Student: The target is an SsgA family regulator of sporulation and cell division from an unclassified Kitasatospora, and the binder is a 116-residue nanobody.

Target sequence: MPQIIETVVEASVAGPELRSVRIRFRYYPDDPFALHLDVGGDARRGGHGTVAWIAARELFTAGLRAPAGLGDLRVRPCGADLALLEFHSPSGHAVALISSQELCSFLARTFEAVPAGTEQERVRWPGTVASLLRQST

Starting nanobody: QVQLVESGGGLVRTGGSLRLSCAASGSTIFILAWKWYRQAPGLQREWIATIYSSGRTKYASSVEGRFTGSRENEETVYLYLNNLEPEDTAVYYCEVELIGGLDSYWGQGTQVTVSS

Folding the sequences together gives this model.
Amino acid sequence: MPQIIETVVEASVAGPELRSVRIRFRYYPDDPFALHLDVGGDARRGGHGTVAWIAARELFTAGLRAPAGLGDLRVRPCGADLALLEFHSPSGHAVALISSQELCSFLARTFEAVPAGTEQERVRWPGTVASLLRQST
Amino acid sequence: QVQLVESGGGLVRTGGSLRLSCAASGSTIFILAWKWYRQAPGLQREWIATIYSSGRTKYASSVEGRFTGSRENEETVYLYLNNLEPEDTAVYYCEVELIGGLDSYWGQGTQVTVSS
């Protein structure tokens, strides 16, 4: 099994009271287009009490440069040093600020493992489907 | 948008050392990797090293053990050239690759000349 790439980033969450939480980012090379985020809770205890989010890796690369995303998770720059994450749900929304350099460092590790444009090569296909895809070039 | 300046080239005797630098500038850039290439007269450009923003490095077999890359900060990397030989004579280029693989940028190059 390919090694999971993960990090824990401290985030500032906006609300009635400013509070600090941790966000655990995970990248699975066998699911190469997605990032997995566990927001809140105790990341040291395997994310107990966390809220899980899944979004495209490309959402985060685009969001480092300009507002990105139209759905439940949106990413945008916030000044020179921060990235702003918007989490939307039927009950409301939350805004978290994280270091743009920490996000960039994590993304760089994922692209080192699975370079842009090579993601399709890591998707596990049934043998018959994989053969057909290679033939059609 | 991204400007690159290589420096540190020069004339050095066989067995000598040089430190090349590549400094990137521009607004709101997030770099994936710095790549070093060289091109000797009449030859194709040769990849020699990659320094990832994570700090990891990779080298071509032709220079491994003699050349060392390091990142100084988010905008600047060094390439230390040790035990130089006349065959290392070339123009050395830095390429900056941005996160996501969308764009890459090149410098003008810096000349390294190794005399016997």
């Amino acid at each position: 099994m390919p090694q999971i790439i993960e990090t824990v980033v401290e985030a500032s969450v906006a609300g009635p009271e400013l509070r600090s939480v941790r966000i655990r980012f995970r990248y699975y090379p066998d699911d190469p287009f997605a990032l997995h985020l566990d927001v809140g809770g105790d990341a040291r205890r395997g994310g107990h009490g966390t809220v899980a989010w899944i979004a495209a890796r490309e959402l985060f690369t685009a969001g480092l440069r300009a507002p990105a995303g139209l759905g439940d998770l949106r990413v945008r720059p916030c000044g020179a040093d921060l990235a702003l994450l918007e989490f939307h749900s039927p009950s409301g929304h939350a805004v978290a600020l994280i270091s743009s350099q920490e996000l960039c460092s994590f993304l760089a590790r994922t692209f080192e493992a699975v370079p842009a444009g090579t993601e399709q090569e890591r998707v596990r296909w049934p043998g018959t489907v994989a053969s057909l895809l290679r033939q059609s070039t | 948008q991204v400007q690159l300046v290589e420096s540190g080239g020069g004339l050095v005797r066989t067995g000598g050392s040089l430190r090349l630098s590549c400094a990137a500038s521009g607004s709101t850039i997030f770099i994936l990797a710095w790549k070093w290439y060289r091109q000797a007269p009449g030859l194709q450009r040769e990849w020699i090293a990659t320094i990832y923003s994570s700090g990891r490095t990779k080298y071509a077999s032709s220079v491994e053990g003699r050349f060392t890359g390091s990142r100084e900060n988010e905008e600047t990397v060094y390439l230390y050239l040790n035990n130089l030989e006349p065959e290392d004579t070339a123009v050395y280029y830095c390429e900056v690759e941005l996160i996501g693989g969308l764009d890459s940028y090149w410098g003008q190059g810096t000349q390294v000349t190794v005399s016997s």

Where does the nanobody sit?

Tutor: On a largely helical surface, where the target's L64, C104, L107, A108 and F111 form a nonpolar patch, accompanied by the polar R65, Q101 and E112. The structures and outcomes here are all model predictions, untested by experiment. Numbering is sequential along each chain and follows no antibody scheme. Each step makes substitutions in the baseline, the best nanobody so far.

Student: The first step combines L32I, I99L and L102G. In CDR1, L32 rests on target A108 and F111. In CDR3, I99 meets target C104, L107, A108 and F111 and has a backbone hydrogen bond to R65, while L102 has no stable partner. Is the combination neutral for binding?

Tutor: No, it's predicted to be detrimental, so the baseline stays. The variant cannot be placed reliably. Swapping leucine and isoleucine changes the branching, which may spoil the fit, but no single substitution can be blamed.

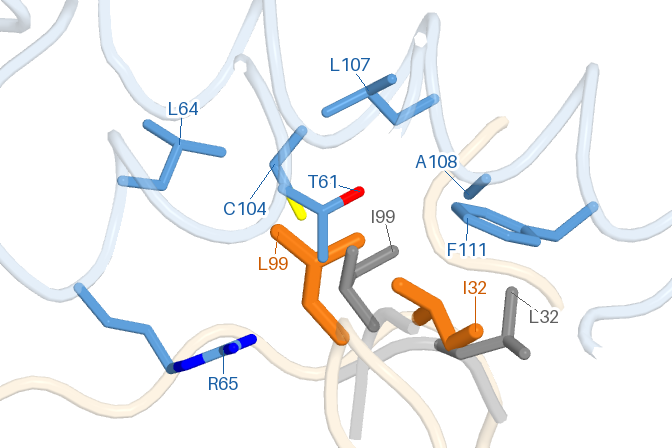
I99L and L32I are shown near target R65, C104, L107, A108 and F111, with old side chains gray, new ones orange and target residues blue. Here and below, any dashes link polar atoms that lie close in one sampled model; the text follows the consensus of the predictions, so the two can differ.

Student: Next come S53T in CDR2 and G100S in CDR3. S53 grazes target A108, and G100 skims target T61, F111 and A116. Do they make the nanobody a weaker binder?

Tutor: Yes, weaker in the prediction, and both are dropped. No dependable binding geometry emerges, so the contacts offer no explanation.

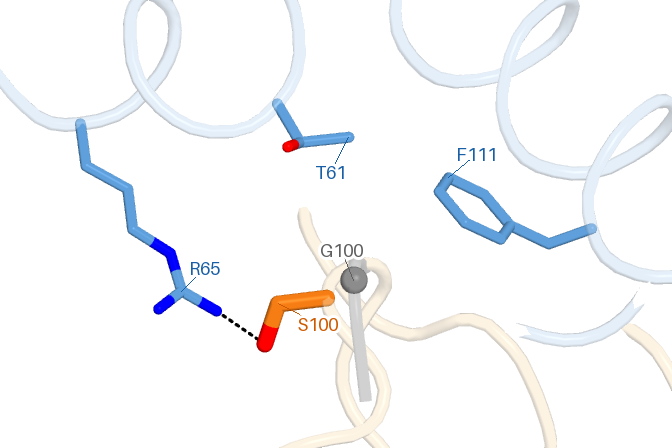
G100S is shown with target T61, R65 and F111.

Student: Y52 in CDR2 lies against target E112. Is Y52H likely to strengthen binding?

Tutor: No, it's expected to weaken it, so tyrosine stays. The new contacts are uncertain, but histidine's smaller ring may cover the glutamate side chain less well.

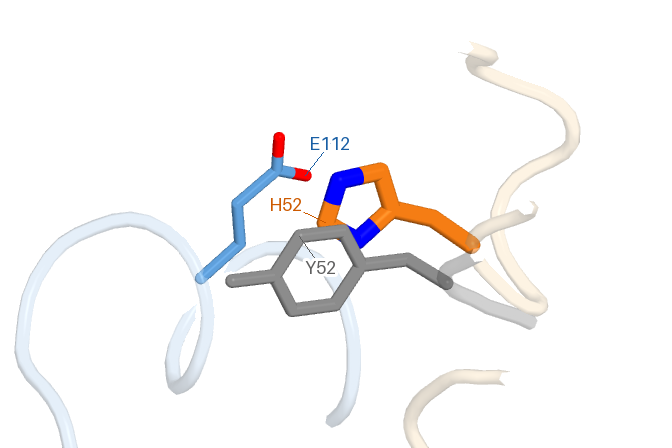
Y52H is shown beside target E112.

Student: R56 in CDR2 leans on target E112 and forms a salt bridge with it, while G101 in CDR3 just brushes target A116. How do R56N and G101R change binding?

Tutor: They boost predicted binding, and both enter the baseline. N56 hydrogen-bonds to E112 and still rests against it. Binder I29, F30 and L102 gain contacts with target C104, R65 and A116, respectively. R101 lands near the like-charged target R65, so the wider packing may outweigh some repulsion. Neither substitution can be credited alone.

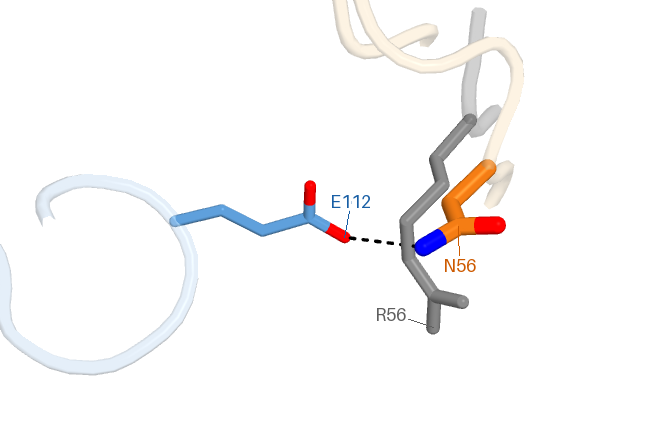
R56N is shown beside target E112.

Student: I29 in CDR1 touches target S100 and C104, and S54 in CDR2 hydrogen-bonds to target E112. Does a variant with I29H and S54Y bind less well than the baseline?

Tutor: Yes, far less well by prediction, and it is set aside. Its position on the target is unresolved. Histidine may be too polar to replace isoleucine, or tyrosine too large to reproduce serine's short hydrogen-bonding reach.

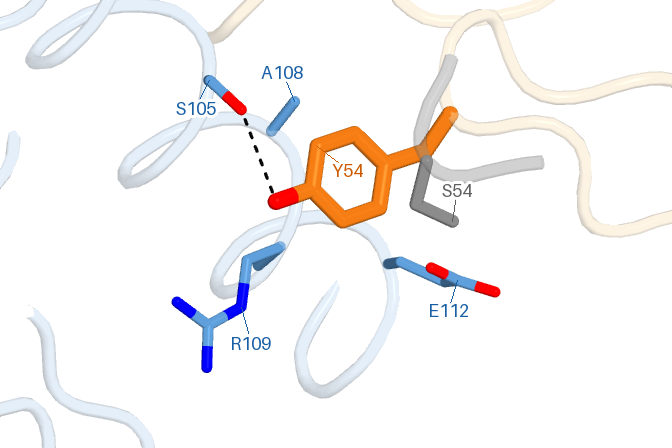
S54Y is shown with target S105, A108, R109 and E112.

Student: F30 in CDR1 covers target L64, R65 and C104, while G100 still only skims the surface. Do F30D and G100W weaken or strengthen binding?

Tutor: They greatly weaken predicted binding, and neither is kept. There is no trustworthy complex to inspect. Aspartate puts a charge where a ring meets nonpolar groups, and tryptophan may need more room than the loop has.

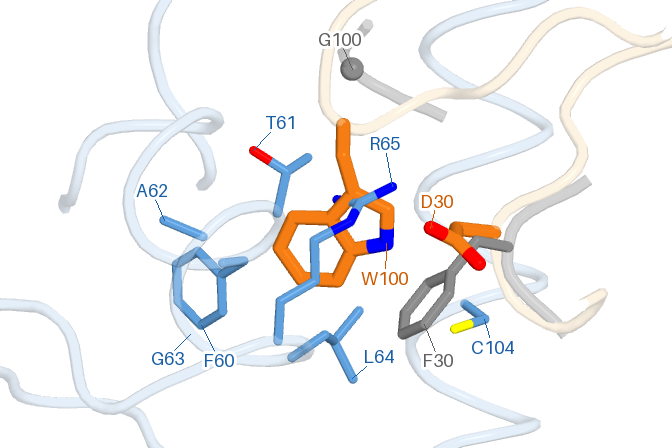
G100W and F30D, overlaid on the earlier design's pose, are shown near target T61, L64, R65 and C104.

Student: D103 in CDR3 has no lasting contact with the target. Is D103E a neutral change?

Tutor: No, it's modelled as detrimental, so the baseline holds. E103 finds no stable partner either, and binder I29 loses its contact with target C104. Why a slightly longer acid has that indirect effect is unclear.

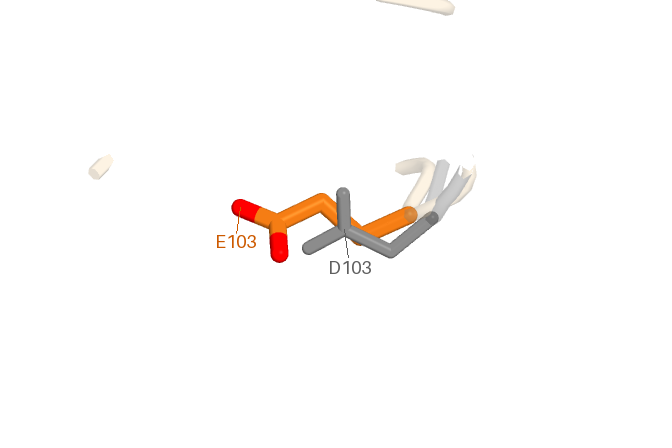
D103E is shown with no target residue close enough to draw.

Student: T57 in CDR2 also lacks a steady target partner. Does T57A make this a weaker binder?

Tutor: Yes, it's computed to be weaker, so threonine stays. Alanine makes no stable contact, and the interface doesn't explain the loss. Threonine's branched side chain might support the local backbone shape.

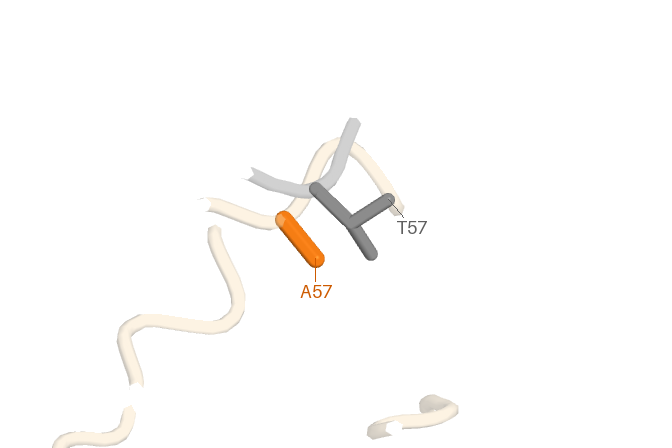
T57A is shown with no target residue within drawing range.

Student: Binder F30 covers target L64, R65 and C104. Binder I99 meets target C104, A108 and F111, with its backbone hydrogen bond to R65. Are F30R and I99V likely to strengthen binding?

Tutor: No, they're predicted to weaken it severely, and both are discarded. The variant has no reliable placement. Arginine may be repelled by target R65, and the shorter valine may leave the nonpolar patch underfilled.

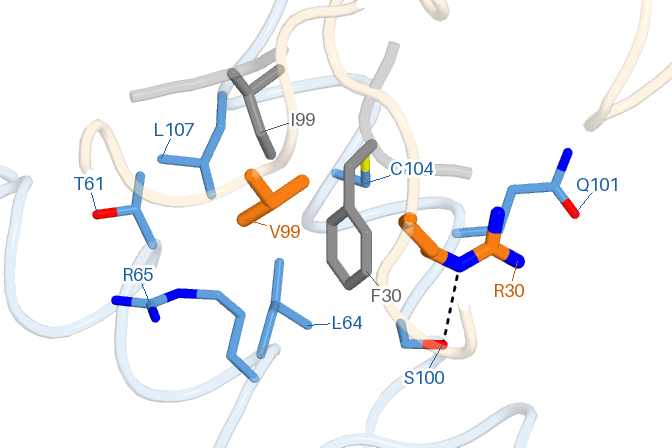
I99V and F30R are shown with target T61, L64, R65, C104 and L107.

Student: This step joins L32Y, T57A and G100M. L32 rests on target A108 and F111, T57 has no partner, and G100 grazes target T61, F111 and A116. Briefly, what happens to binding?

Tutor: Predicted binding stays about the same, and the baseline is retained. Y32 keeps leucine's contacts and adds target E112, while M100 lies against target R65. The like-charge approach of binder R101 to R65 disappears, but so do binder I99's backbone hydrogen bond to R65 and L102's contact with target A116. Gains and losses may cancel.

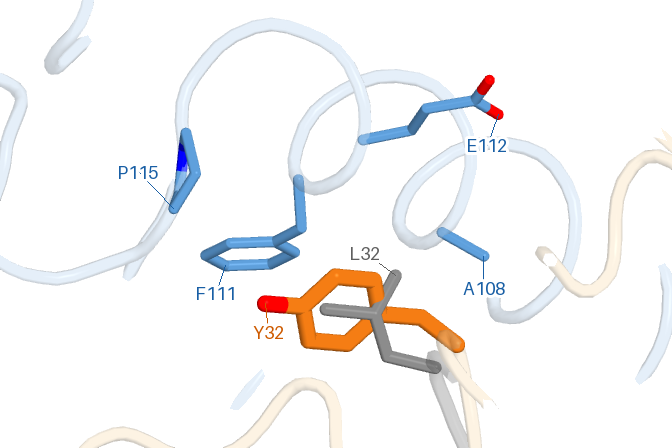
L32Y is shown with target A108, F111, E112 and P115.

Student: Now L32Y and G100M come with D103E. L32 and G100 start from those same contacts, and D103 has no stable partner. Does this variant bind less well than the baseline?

Tutor: No, it's predicted to bind far better, and all three are carried forward. Y32 again spans target A108, F111 and E112, and M100 meets target R65. E103 now forms a salt bridge with R65. Binder I99 gains target T61 but loses its backbone hydrogen bond, and binder R101 no longer sits close to R65. Since D103E alone fares worse, its salt bridge may depend on a loop arrangement that its companions allow. Keeping T57 may also contribute to the difference from the previous step.

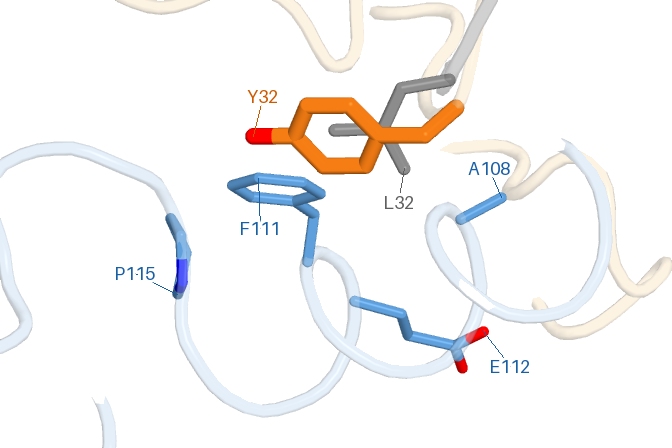
L32Y is shown beside target A108, F111, E112 and P115.

Student: Binder Y52 rests on target E112, and S53 grazes target A108. Do Y52Q and S53R weaken or strengthen binding?

Tutor: They sharply weaken modelled binding, so neither stays. Q52 still touches E112, R53 lies against A108, and both R53 and binder S54 make backbone hydrogen bonds to E112. Binder N56 loses its hydrogen bond there. That loss and the missing aromatic ring may outweigh the additions.

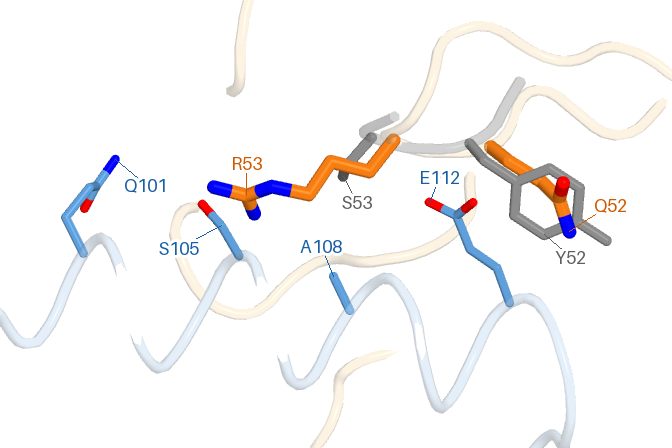
S53R and Y52Q are shown with target Q101, S105, A108 and E112.

Student: In this baseline, Y32 spans target A108, F111 and E112, N56 hydrogen-bonds to E112, and R101 has a salt bridge with target E119. Are Y32S, N56E and R101K neutral together?

Tutor: No, they're predicted to be highly detrimental and are dropped. No dependable complex emerges. Serine gives up a broad packing surface, and glutamate may repel E112. Lysine keeps the positive charge, but its own effect cannot be separated out.

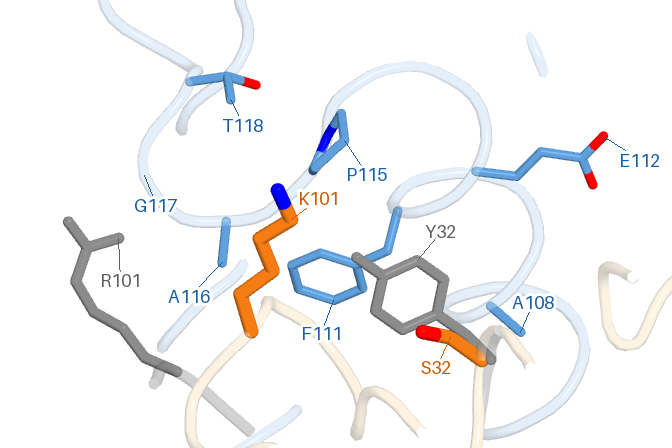
Y32S and R101K, overlaid on the earlier design's pose, are shown with target A108, F111, E112 and A116.

Student: Binder F30 now touches target L64 and C104, while L98 in CDR3 just brushes target R65. Do F30W and L98F make a weaker binder?

Tutor: Yes, weaker by prediction, so the baseline stands. W30 adds R65 to phenylalanine's contacts, and F98 has no lasting partner. Binder N56 and M100 gain packing with target E112 and T61, respectively. However, binder I29 loses target C104, I99 loses T61, and E103 loses its salt bridge. The larger rings may displace useful neighbours.

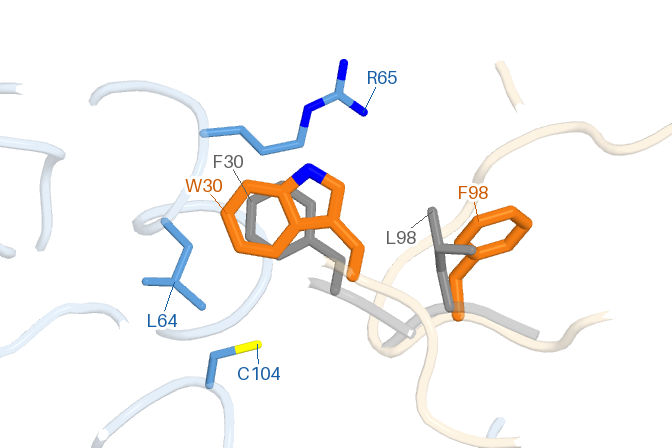
F30W and L98F are shown with target L64, R65 and C104.

Student: Binder Y52 leans on target E112, and S54 hydrogen-bonds to it. Are Y52P and S54K likely to strengthen binding?

Tutor: No, they're expected to weaken it greatly, and both are rejected. The binding geometry is unresolved. Proline may distort CDR2, and lysine, though opposite in charge to E112, may be too long to stand in for serine.

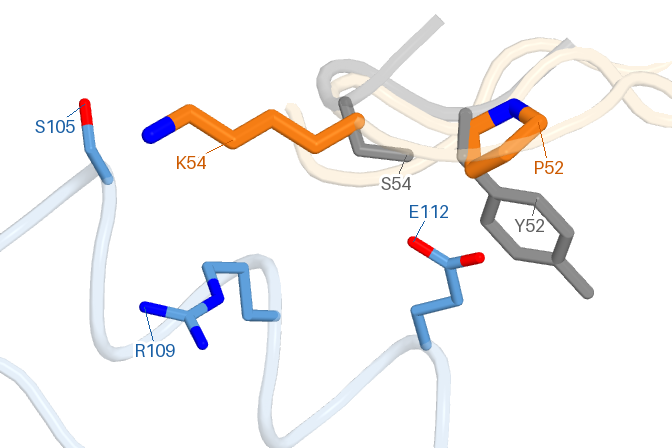
S54K and Y52P, overlaid on the earlier design's pose, are shown with target S105, R109 and E112.

Student: Binder F30 meets target L64 and C104, and I99 covers target T61, C104, L107, A108 and F111. How do F30P and I99M change binding?

Tutor: They erode predicted binding heavily, leaving the baseline in place. The variant cannot be positioned with confidence. Proline removes an aromatic ring and constrains the backbone, while flexible methionine may fit the patch less snugly than isoleucine.

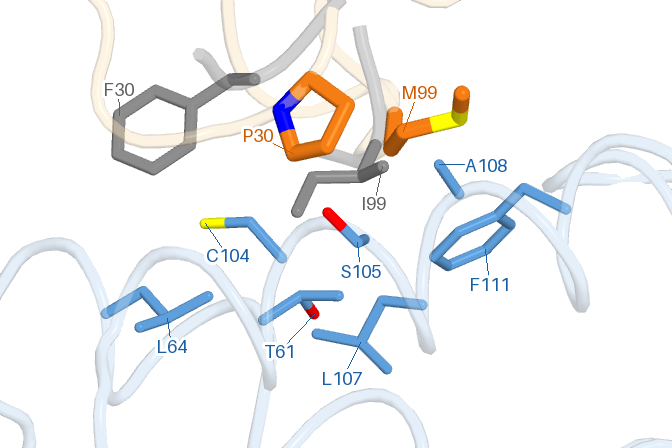
I99M and F30P are shown with target T61, L64, C104, L107, A108 and F111.

Student: T57 still has no steady target contact. Does the T57A variant of the current baseline bind less well?

Tutor: Yes, less well in the prediction, so threonine remains. Alanine again finds no partner. A loss in both backgrounds suggests a role within the nanobody, though the target contacts don't reveal it.

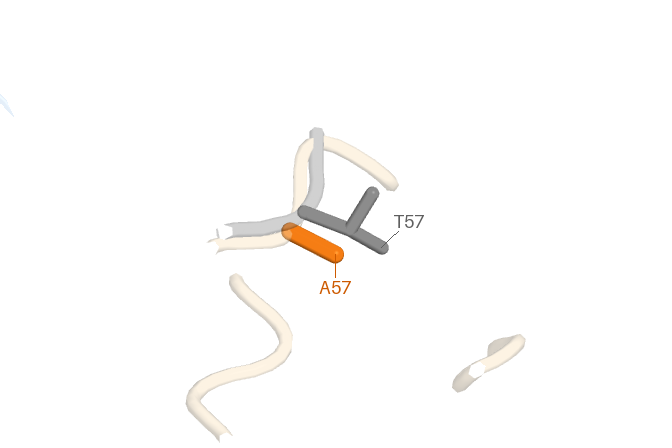
T57A is shown with no target residue near enough to draw.

Student: L102 in CDR3 has no stable target partner in this baseline. Does L102G weaken or strengthen binding?

Tutor: It strengthens predicted binding and is kept. G102 makes no lasting contact itself, but its neighbour R101 now rests against target A116. Glycine's flexibility may let the loop settle more closely.

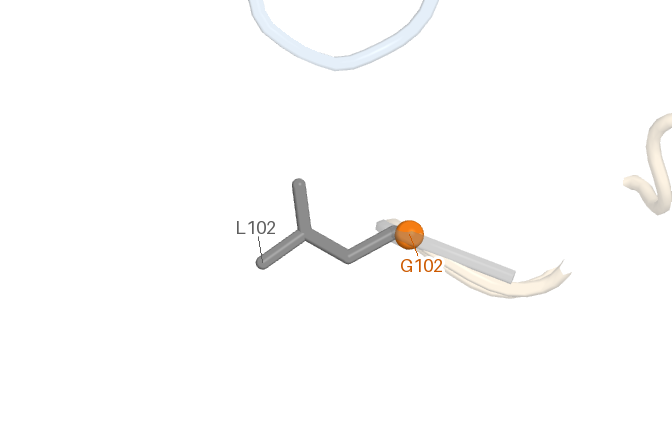
L102G is shown with no target residue within drawing range.

Student: Which design is best overall?

Tutor: The one from that last step, predicted to bind far better than the start, with a confidently modelled interface. It carries L32Y, R56N, G100M, G101R, L102G and D103E.

Final nanobody: QVQLVESGGGLVRTGGSLRLSCAASGSTIFIYAWKWYRQAPGLQREWIATIYSSGNTKYASSVEGRFTGSRENEETVYLYLNNLEPEDTAVYYCEVELIMRGESYWGQGTQVTVSS

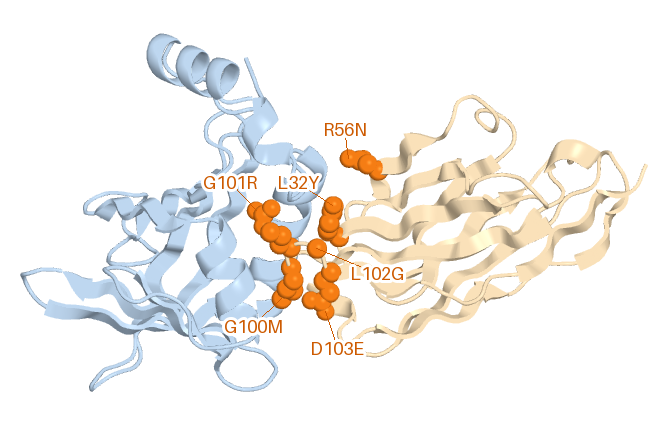
The final complex is shown with the target pale blue, the binder pale orange and the side chains that differ from the start as orange spheres.

Student: What does this target want from a binder?

Tutor: The predictions favor nonpolar and aromatic side chains over the helical patch. Binder I29 and F30 meet target C104, with F30 also covering L64 and R65. Binder I99 meets target T61, L107 and F111, and Y32 reaches across target A108, F111 and E112. Around E112, they favor the ring of binder Y52 and the small, uncharged hydrogen-bonding side chains of S54 and N56. Framework E74 adds a hydrogen bond to target Q101.

In CDR3, they favor M100 against target R65, the acidic E103 paired with that same arginine, and the basic R101 paired with target E58 and E119. Glycine is preferred to leucine at binder position 102 in this setting.

They disfavor alanine at 57 and every tried replacement of binder F30, Y52, S54 or I99, although only Y52H among the latter is isolated. Charge at 30, bulk at 54 and an acid at 56 look risky. Context matters as well: D103E loses alone yet belongs to a large predicted gain, and L102G helps alone after appearing in a losing combination.